The target is the RNI-like protein from Rotaria sp. Silwood2: MDDQFNSTIHLIRGADDVSQLQACNNNEIDDEGVRLIAEALANNESIHTLKLNTNSITDMGAAYLAEILNENKTITVLELNSNKIQDKGIENLADIIIKNKTLKTLSLNNNPSVLGVALEKFVTVRHNKELKCLQIWGKHIGLIGAKYISLGLQENTTLTELDLTYCNIGEEGMKNIADALNYNKVNVRKLIE

The starting nanobody, numbered sequentially along its chain, is: EVKLVESGGGLVQPGGSLRLSCAASGSTFIIVLMGWYRQTPGKQRDLVADIFYDGETFYGDSVKGRFTISRDNTKNTVYLQMNSLKPEDTAVYYCYGVDSLASEYWGQGTQVTVSS

The predicted pose of the binder on its target:
């Protein structure tokens, strides 16, 4: 299993035994590269972790990944930290939160800031029974975003890690999150800015 | 002040249909999400369906395929078409809305009873 995972994942995780594929973690994967990866994943049943950190993926690449994850039932970890994903891409990935029943970890740390608009989709966390970890560190969430996330959390009982570090949610936003977590009794680790 | 008013509840036989509606008034902000919860006495409330301003919908597992949610953004009104009703659908159905400032609003509820 682990060996099979490693042999399949090298192309996608980038660079371990195939260090010439620096694209996975080194600013070499753009949206077209993601499209090709998504097509390869369509029938893949062995890859569980997809790490595409520190690339040049935009909203279009995020949309390709969201589309494939509607069909894929084996990937449990998706990392897209330090890319160029904005509001529309986050919205597309948030739709996965409700529809995908296998993803456990979604990490979107350090992508461009957004103010409020696409964040209402995070209310859909209330529908998801599988996601354990959501990391959106470094995104400008604000008070309104924190309130949307709170509404999602009130009805969610499965999320155990939420990273909102450097999200500018303020004292009132923190209170909203804390109140929701007391209601749903989820152990959430949060880093405060 | 925002008010949500439900209508369309009532008594229906198993296999029958009902259409609920809920109109929001008094809002100066876009209501970005509207939806329905239901509650049977002694149980926790159950998410029935949501619909966003852009038309995207979500359904609870117990009603998927039987219920259809829709909205008219010009009237701030959400509709729930309930088909193939079962006795277990018997509950008070509460309309809710979330505005663009993430404020949440609830209606008073309307009774739906499915029995022969």
């Amino acid at each position: 299993m682990d060996d099979q995972f490693n042999s399949t994942i090298h192309l996608i995780r980038g660079a371990d035994d195939v260090s010439q594929l620096q694209a996975c973690n080194n600013n070499e994967i753009d949206d077209e590269g993601v499209r090709l990866i998504a097509e390869a994943l369509a029938n893949n049943e062995s890859i569980h972790t997809l790490k595409l950190n520190t690339n040049s993926i935009t909203d279009m690449g995020a949309a390709y990944l969201a589309e494939i994850l509607n069909e894929n039932k084996t990937i449990t970890v998706l990392e897209l930290n330090s890319n160029k994903i904005q509001d529309k891409g986050i919205e597309n990935l948030a739709d996965i939160i409700i529809k995908n029943k296998t993803l456990k970890t979604l990490s979107l740390n350090n992508n461009p800031s957004v103010l409020g608009v696409a964040l209402e989709k995070f209310v859909t966390v209330r529908h998801n029974k599988e996601l354990k970890c959501l990391q959106i560190w470094g995104k400008h969430i604000g008070l309104i975003g924190a309130k949307y996330i709170s509404l999602g959390l009130q009805e969610n009982t499965t999320l155990t890690e939420l990273d909102l570090t450097y999200c500018n949610i303020g004292e009132e936003g923190m209170k909203n999150i804390a109140d929701a977590l007391n209601y749903n009794k989820v152990n959430v680790r949060k880093l405060i800015e | 002040e925002v008010k949500l008013v439900e209508s369309g509840g009532g008594l229906v036989q198993p296999g029958g249909s009902l259409r609920l509606s809920c109109a929001a008034s008094g809002s100066t902000f876009i209501i970005v999400l509207m939806g329905w919860y239901r509650q049977t006495p002694g149980k926790q409330r159950d998410l029935v369906a949501d619909i966003f301003y852009d038309g995207e919908t979500f359904y609870g597992d117990s009603v998927k395929g039987r219920f259809t949610i829709s909205r008219d953004n010009t009237k701030n009104t959400v509709y729930l078409q309930m088909n193939s009703l079962k006795p277990e659908d018997t509950a008070v159905y509460y309309c809710y809305g979330v505005d663009s400032l993430a404020s949440e609003y609830w209606g008073q509820g309307t009774q739906v009873t499915v029995s022969s």

All structures and outcomes here are computed, not measured, and each effect comes from comparing predicted interfaces.

## Design 1: Y53→R and E56→L

Both mutations lie in the binder's CDR2. Y53 has no consistent target contact, while E56 forms a salt bridge with target K121 but sits near the like-charged target D95. This variant's predicted binding is stronger than that of the starting nanobody, so it becomes the reference, the best design so far and the base for further mutations.

R53 forms a salt bridge with target E120, and L56 rests against target I98. Binder D54 no longer lies near target E91, though binder F52 loses contact with target E120. A new charge pair and less acid-to-acid repulsion could both help, but neither mutation can be credited alone.

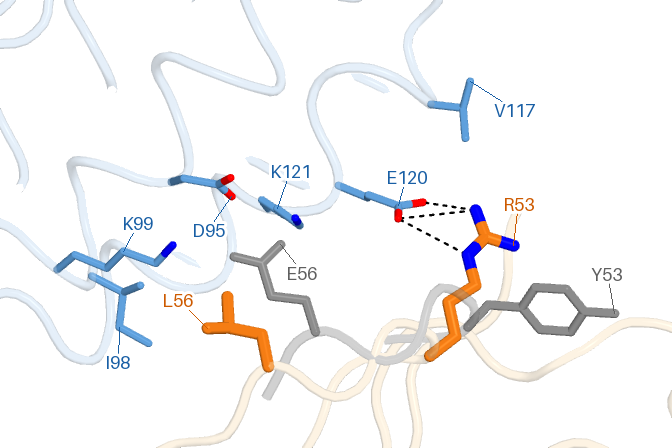
Y53→R and E56→L near target D95, I98, E120 and K121, with old side chains gray, new ones orange and target residues blue. In every panel, a dashed line is a polar contact in that particular model; the text counts only contacts that most of the models share.

## Design 2: D99→T

Binder D99, in CDR3, makes a backbone hydrogen bond to target Y148. The binder bearing D99→T is predicted to stick as well as the reference, which stays unchanged. T99 keeps the bond, which probably depends little on the side chain.

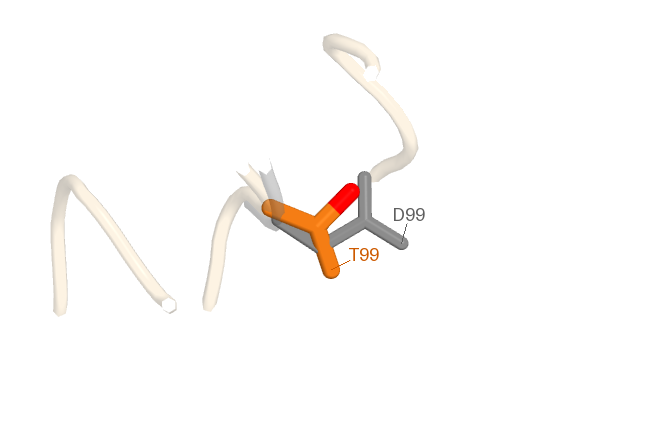
D99→T, with no target residue close enough to be drawn.

## Design 3: Y96→D and D99→L

In the binder's CDR3, Y96 only grazes target R126, and D99 has its backbone bond to target Y148. The double mutant is modelled as neither stronger nor weaker than the reference and is not kept.

Binder D96 and D50 both gain salt bridges with target R126. However, L99 hardly reaches target Y148, and binder S100 also loses its backbone bond to that tyrosine. The gains and losses may cancel.

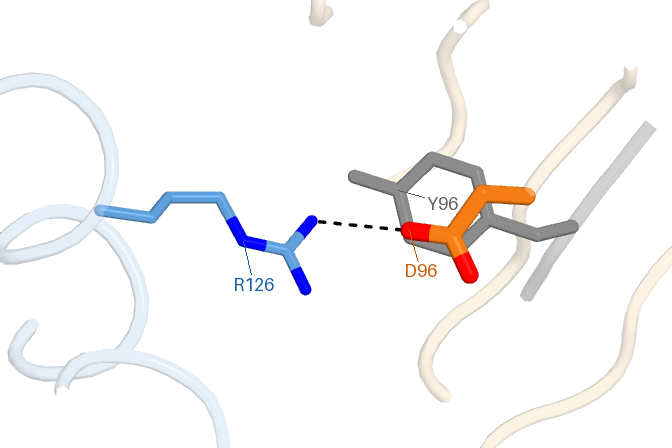
Y96→D beside target R126.

## Design 4: A102→R

Binder A102, in CDR3, nestles against target K147 and Y148. The A102→R mutation sharply reduces predicted affinity and is dropped. The variant cannot be placed on the target with confidence, so its contacts are unknown. Arginine is probably too large for this spot, and its charge may also repel target K147.

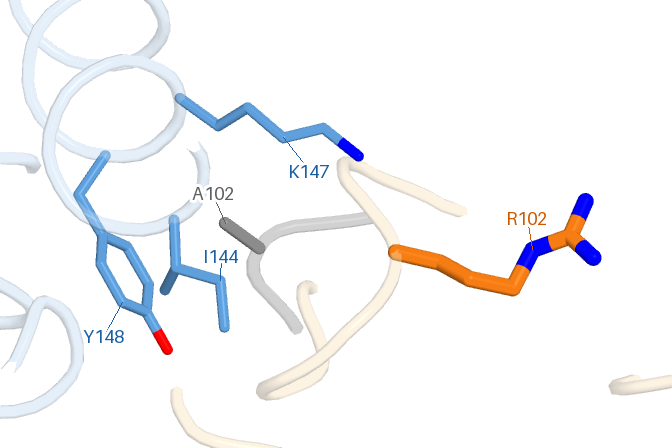
A102→R laid onto the earlier design's pose, with target I144, K147 and Y148.

## Design 5: L101→V

Binder L101, in CDR3, lightly brushes target I144, K147 and Y148. With L101→V, predicted binding holds steady, and the reference stands. V101 settles against target I144, while binder F58 loses contact with target I98. The shorter hydrophobic side chain appears to be enough here.

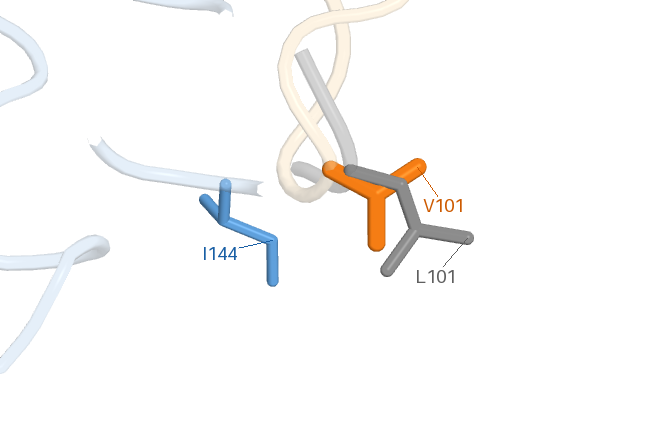
L101→V beside target I144.

## Design 6: E104→Y

Binder E104, in CDR3, forms a salt bridge with target R126 and leans on target L151. Once E104→Y is introduced, the modelled binding is neither tighter nor weaker, and the mutation is not kept.

Y104 retains the L151 contact, but the salt bridge goes, as does the backbone bond from binder D99 to target Y148. The contacts do not explain why these losses are tolerated.

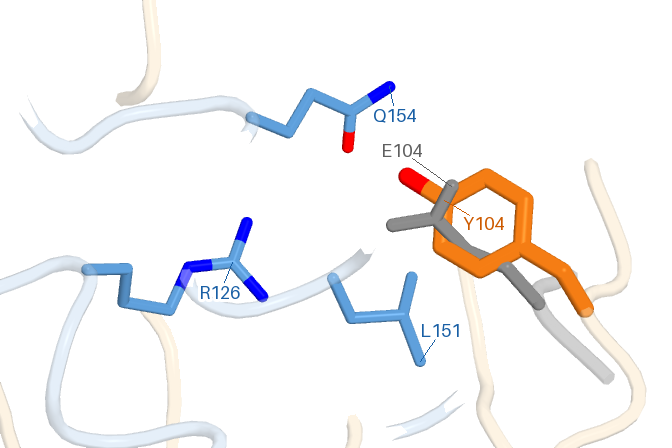
E104→Y with target R126, L151 and Q154.

## Design 7: A102→Y

This mutation puts an aromatic ring in place of the binder methyl group that meets target K147 and Y148. The variant's predicted binding is far weaker than that of the reference, so alanine stays. Again, no reliable bound arrangement emerges. Since uncharged tyrosine fares as poorly as arginine, bulk is the likelier shared cause.

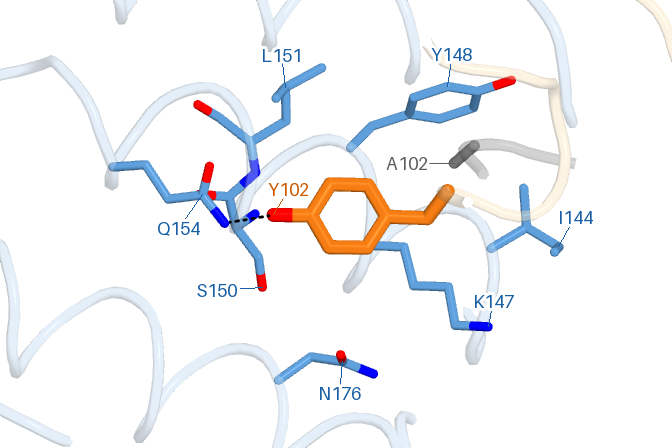
A102→Y among target residues including K147, Y148 and L151.

## Design 8: F58→W and D99→Q

Binder F58, in CDR2, lies against target I98 and H127, and binder D99 bonds through its backbone to target Y148. The binder bearing both mutations is expected to stick worse than the reference and is set aside.

W58 keeps H127 but loses I98, and Q99 preserves the backbone bond. Binder E104 also loses its salt bridge with target R126. The larger ring may fit poorly, although the paired mutations leave the cause open.

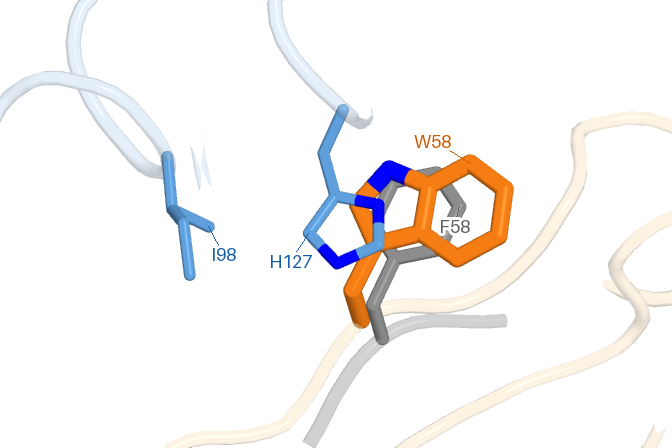
F58→W with target I98 and H127.

## Design 9: L56→S

Binder L56, introduced in design 1, rests against target I98. Built from the reference, the L56→S variant is the stronger binder in the prediction and takes its place.

S56 hydrogen-bonds to target K121. Binder V32, F52 and L101 also gain contacts with target Y148, E120 and I144, respectively. A small, neutral hydroxyl seems well suited here, engaging the lysine as the original glutamate did without bringing negative charge near target D95.

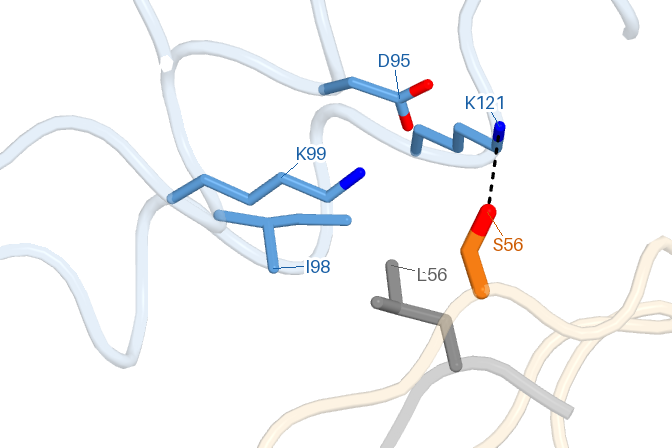
L56→S with target D95, I98, K99 and K121.

## Design 10: F58→I and S100→R

Binder F58 contacts target I98 and H127, while binder S100, in CDR3, only skims target V117, I144 and Y148. Together the mutations are neutral for predicted affinity, and neither is carried forward.

I58 touches target I98 and T124, and R100 makes a backbone bond to target Y148. Binder Y96 gains a hydrogen bond to target R126, but binder V32 and F52 lose the contacts gained in design 9. One mutation could be masking the other.

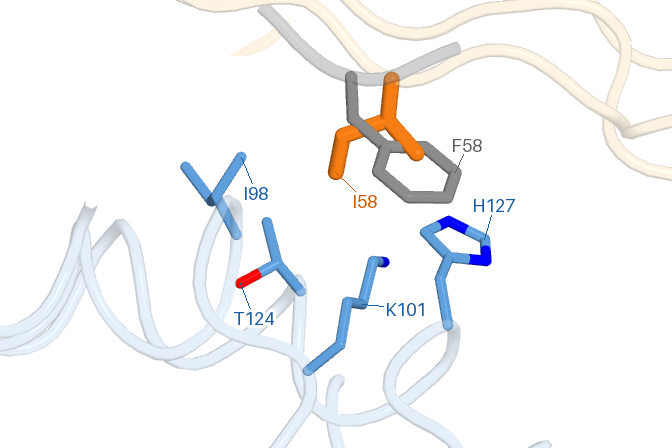
F58→I with target I98, K101, T124 and H127.

## Design 11: T57→V and L101→W

Binder T57, in CDR2, makes only glancing contact with target I98, and binder L101 sits against target I144. With both replaced, predicted binding stays level, so the reference remains. V57 and W101 touch the same partners as before. Position 101 apparently has room for a large ring, with no evident benefit.

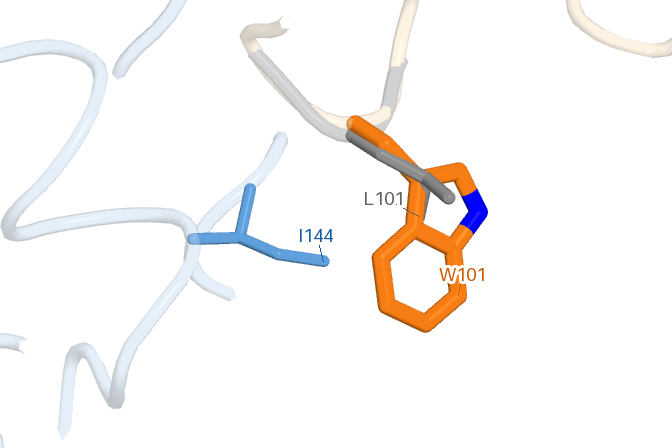
L101→W beside target I144.

## Design 12: F58→V

This time binder F58, lying against target I98 and H127, is mutated alone. With F58→V, the nanobody becomes a tighter binder in the model and is the new reference.

V58 keeps I98 and gives up H127. Binder Y96 gains a hydrogen bond to target R126, while binder L33 and V98 lose contact with target V123 and Y148, respectively. A smaller side chain may let the binder seat better. The Y96 bond is unlikely to be the whole explanation, since it also appears in design 10 without a net gain.

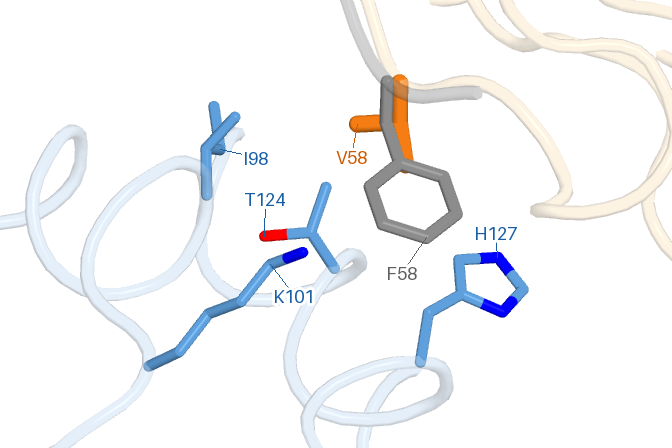
F58→V with target I98, K101, T124 and H127.

## Design 13: E104→Y

The mutation from design 6 returns on a reference that now carries S56 and V58. Binder E104 still pairs with target R126 and touches target L151. Here the variant's predicted binding is weaker than that of the reference, and glutamate stays.

Y104 again keeps L151 and loses the salt bridge. Binder framework residue Y37 also loses its hydrogen bond and packing with target H127, although binder L33 and L47 gain contacts. Because the salt bridge is lost in both designs, the cost probably depends on the surrounding interface, perhaps on this disturbance at H127.

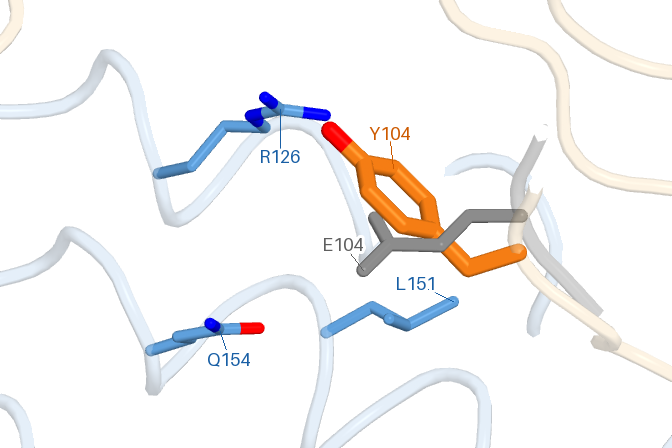
E104→Y with target R126, L151 and Q154.

## Design 14: L101→I

Binder L101 contacts target I144. The binder bearing L101→I is predicted to hold the target as well as the reference, which is retained. I101 makes the same contact, consistent with a site that accepts varied hydrophobic shapes.

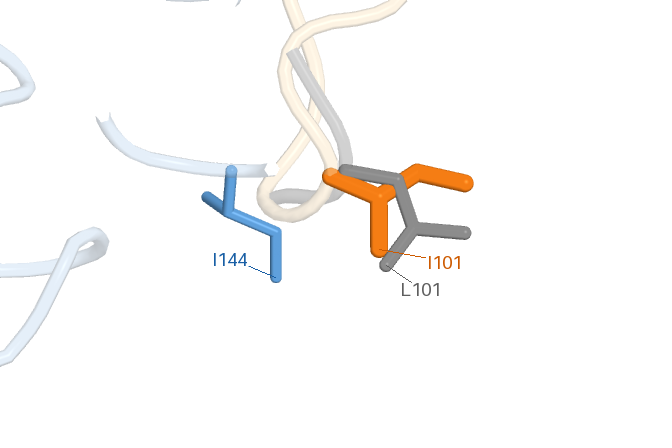
L101→I beside target I144.

## Design 15: D54→N

Binder D54, in CDR2, forms a salt bridge with target K121. Compared with the reference, the D54→N variant is the weaker binder in the prediction and is not adopted. N54 scarcely reaches K121. Asparagine is nearly the same size as aspartate, so the missing charge is the likely cause.

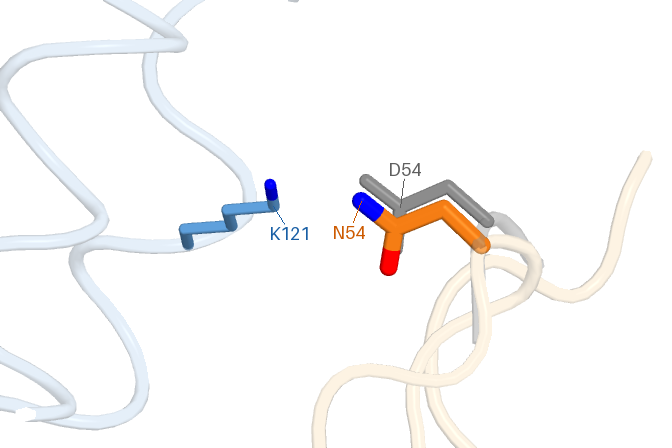
D54→N beside target K121.

## The final design

Design 12 is the best overall, carrying Y53→R, E56→S and F58→V. Its predicted binding is far stronger than that of the starting nanobody, and its modelled interface is moderately confident.

Its sequence is: EVKLVESGGGLVQPGGSLRLSCAASGSTFIIVLMGWYRQTPGKQRDLVADIFRDGSTVYGDSVKGRFTISRDNTKNTVYLQMNSLKPEDTAVYYCYGVDSLASEYWGQGTQVTVSS

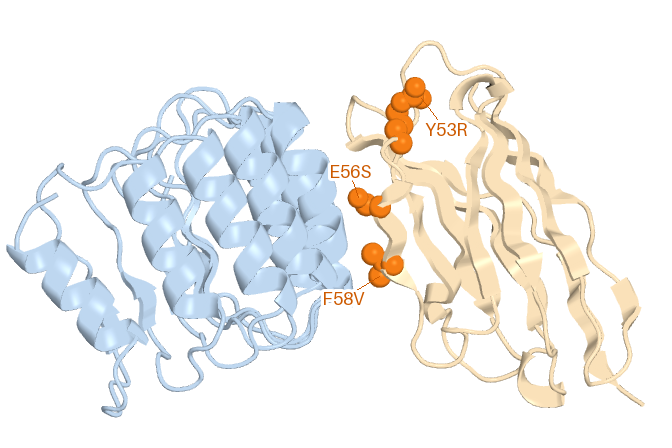
The final complex, with the target pale blue, the binder pale orange and side chains that differ from the start as orange spheres.

## What the predictions favor

All the retained mutations lie in the binder's CDR2. The predictions favor an acid at 54 and a small hydroxyl at 56, both engaging target K121, and a compact hydrophobic residue at 58 against target I98. R53 is retained but never tested alone, and its salt bridge with target E120 is not among the final contacts.

Binder V32 meets target E120, F52 covers target K121 and T124, and Y37, L47 and D50 surround target H127. These positions carry part of the modelled interface, but their preferences are untested.

In CDR3, the predictions favor keeping alanine at 102 against target K147 and Y148. They also favor glutamate at 104 in the final design, where it joins binder Y96 in holding target R126 and binder V98 in contacting target L151. Position 99 bonds through its backbone and tolerates other side chains, while 101 accepts small or large hydrophobic residues against target I144.

The predictions argue most strongly against bulk at binder position 102. They also discourage removing the charge at 54, placing tyrosine at 104 in the final design and, less certainly, enlarging the ring at 58.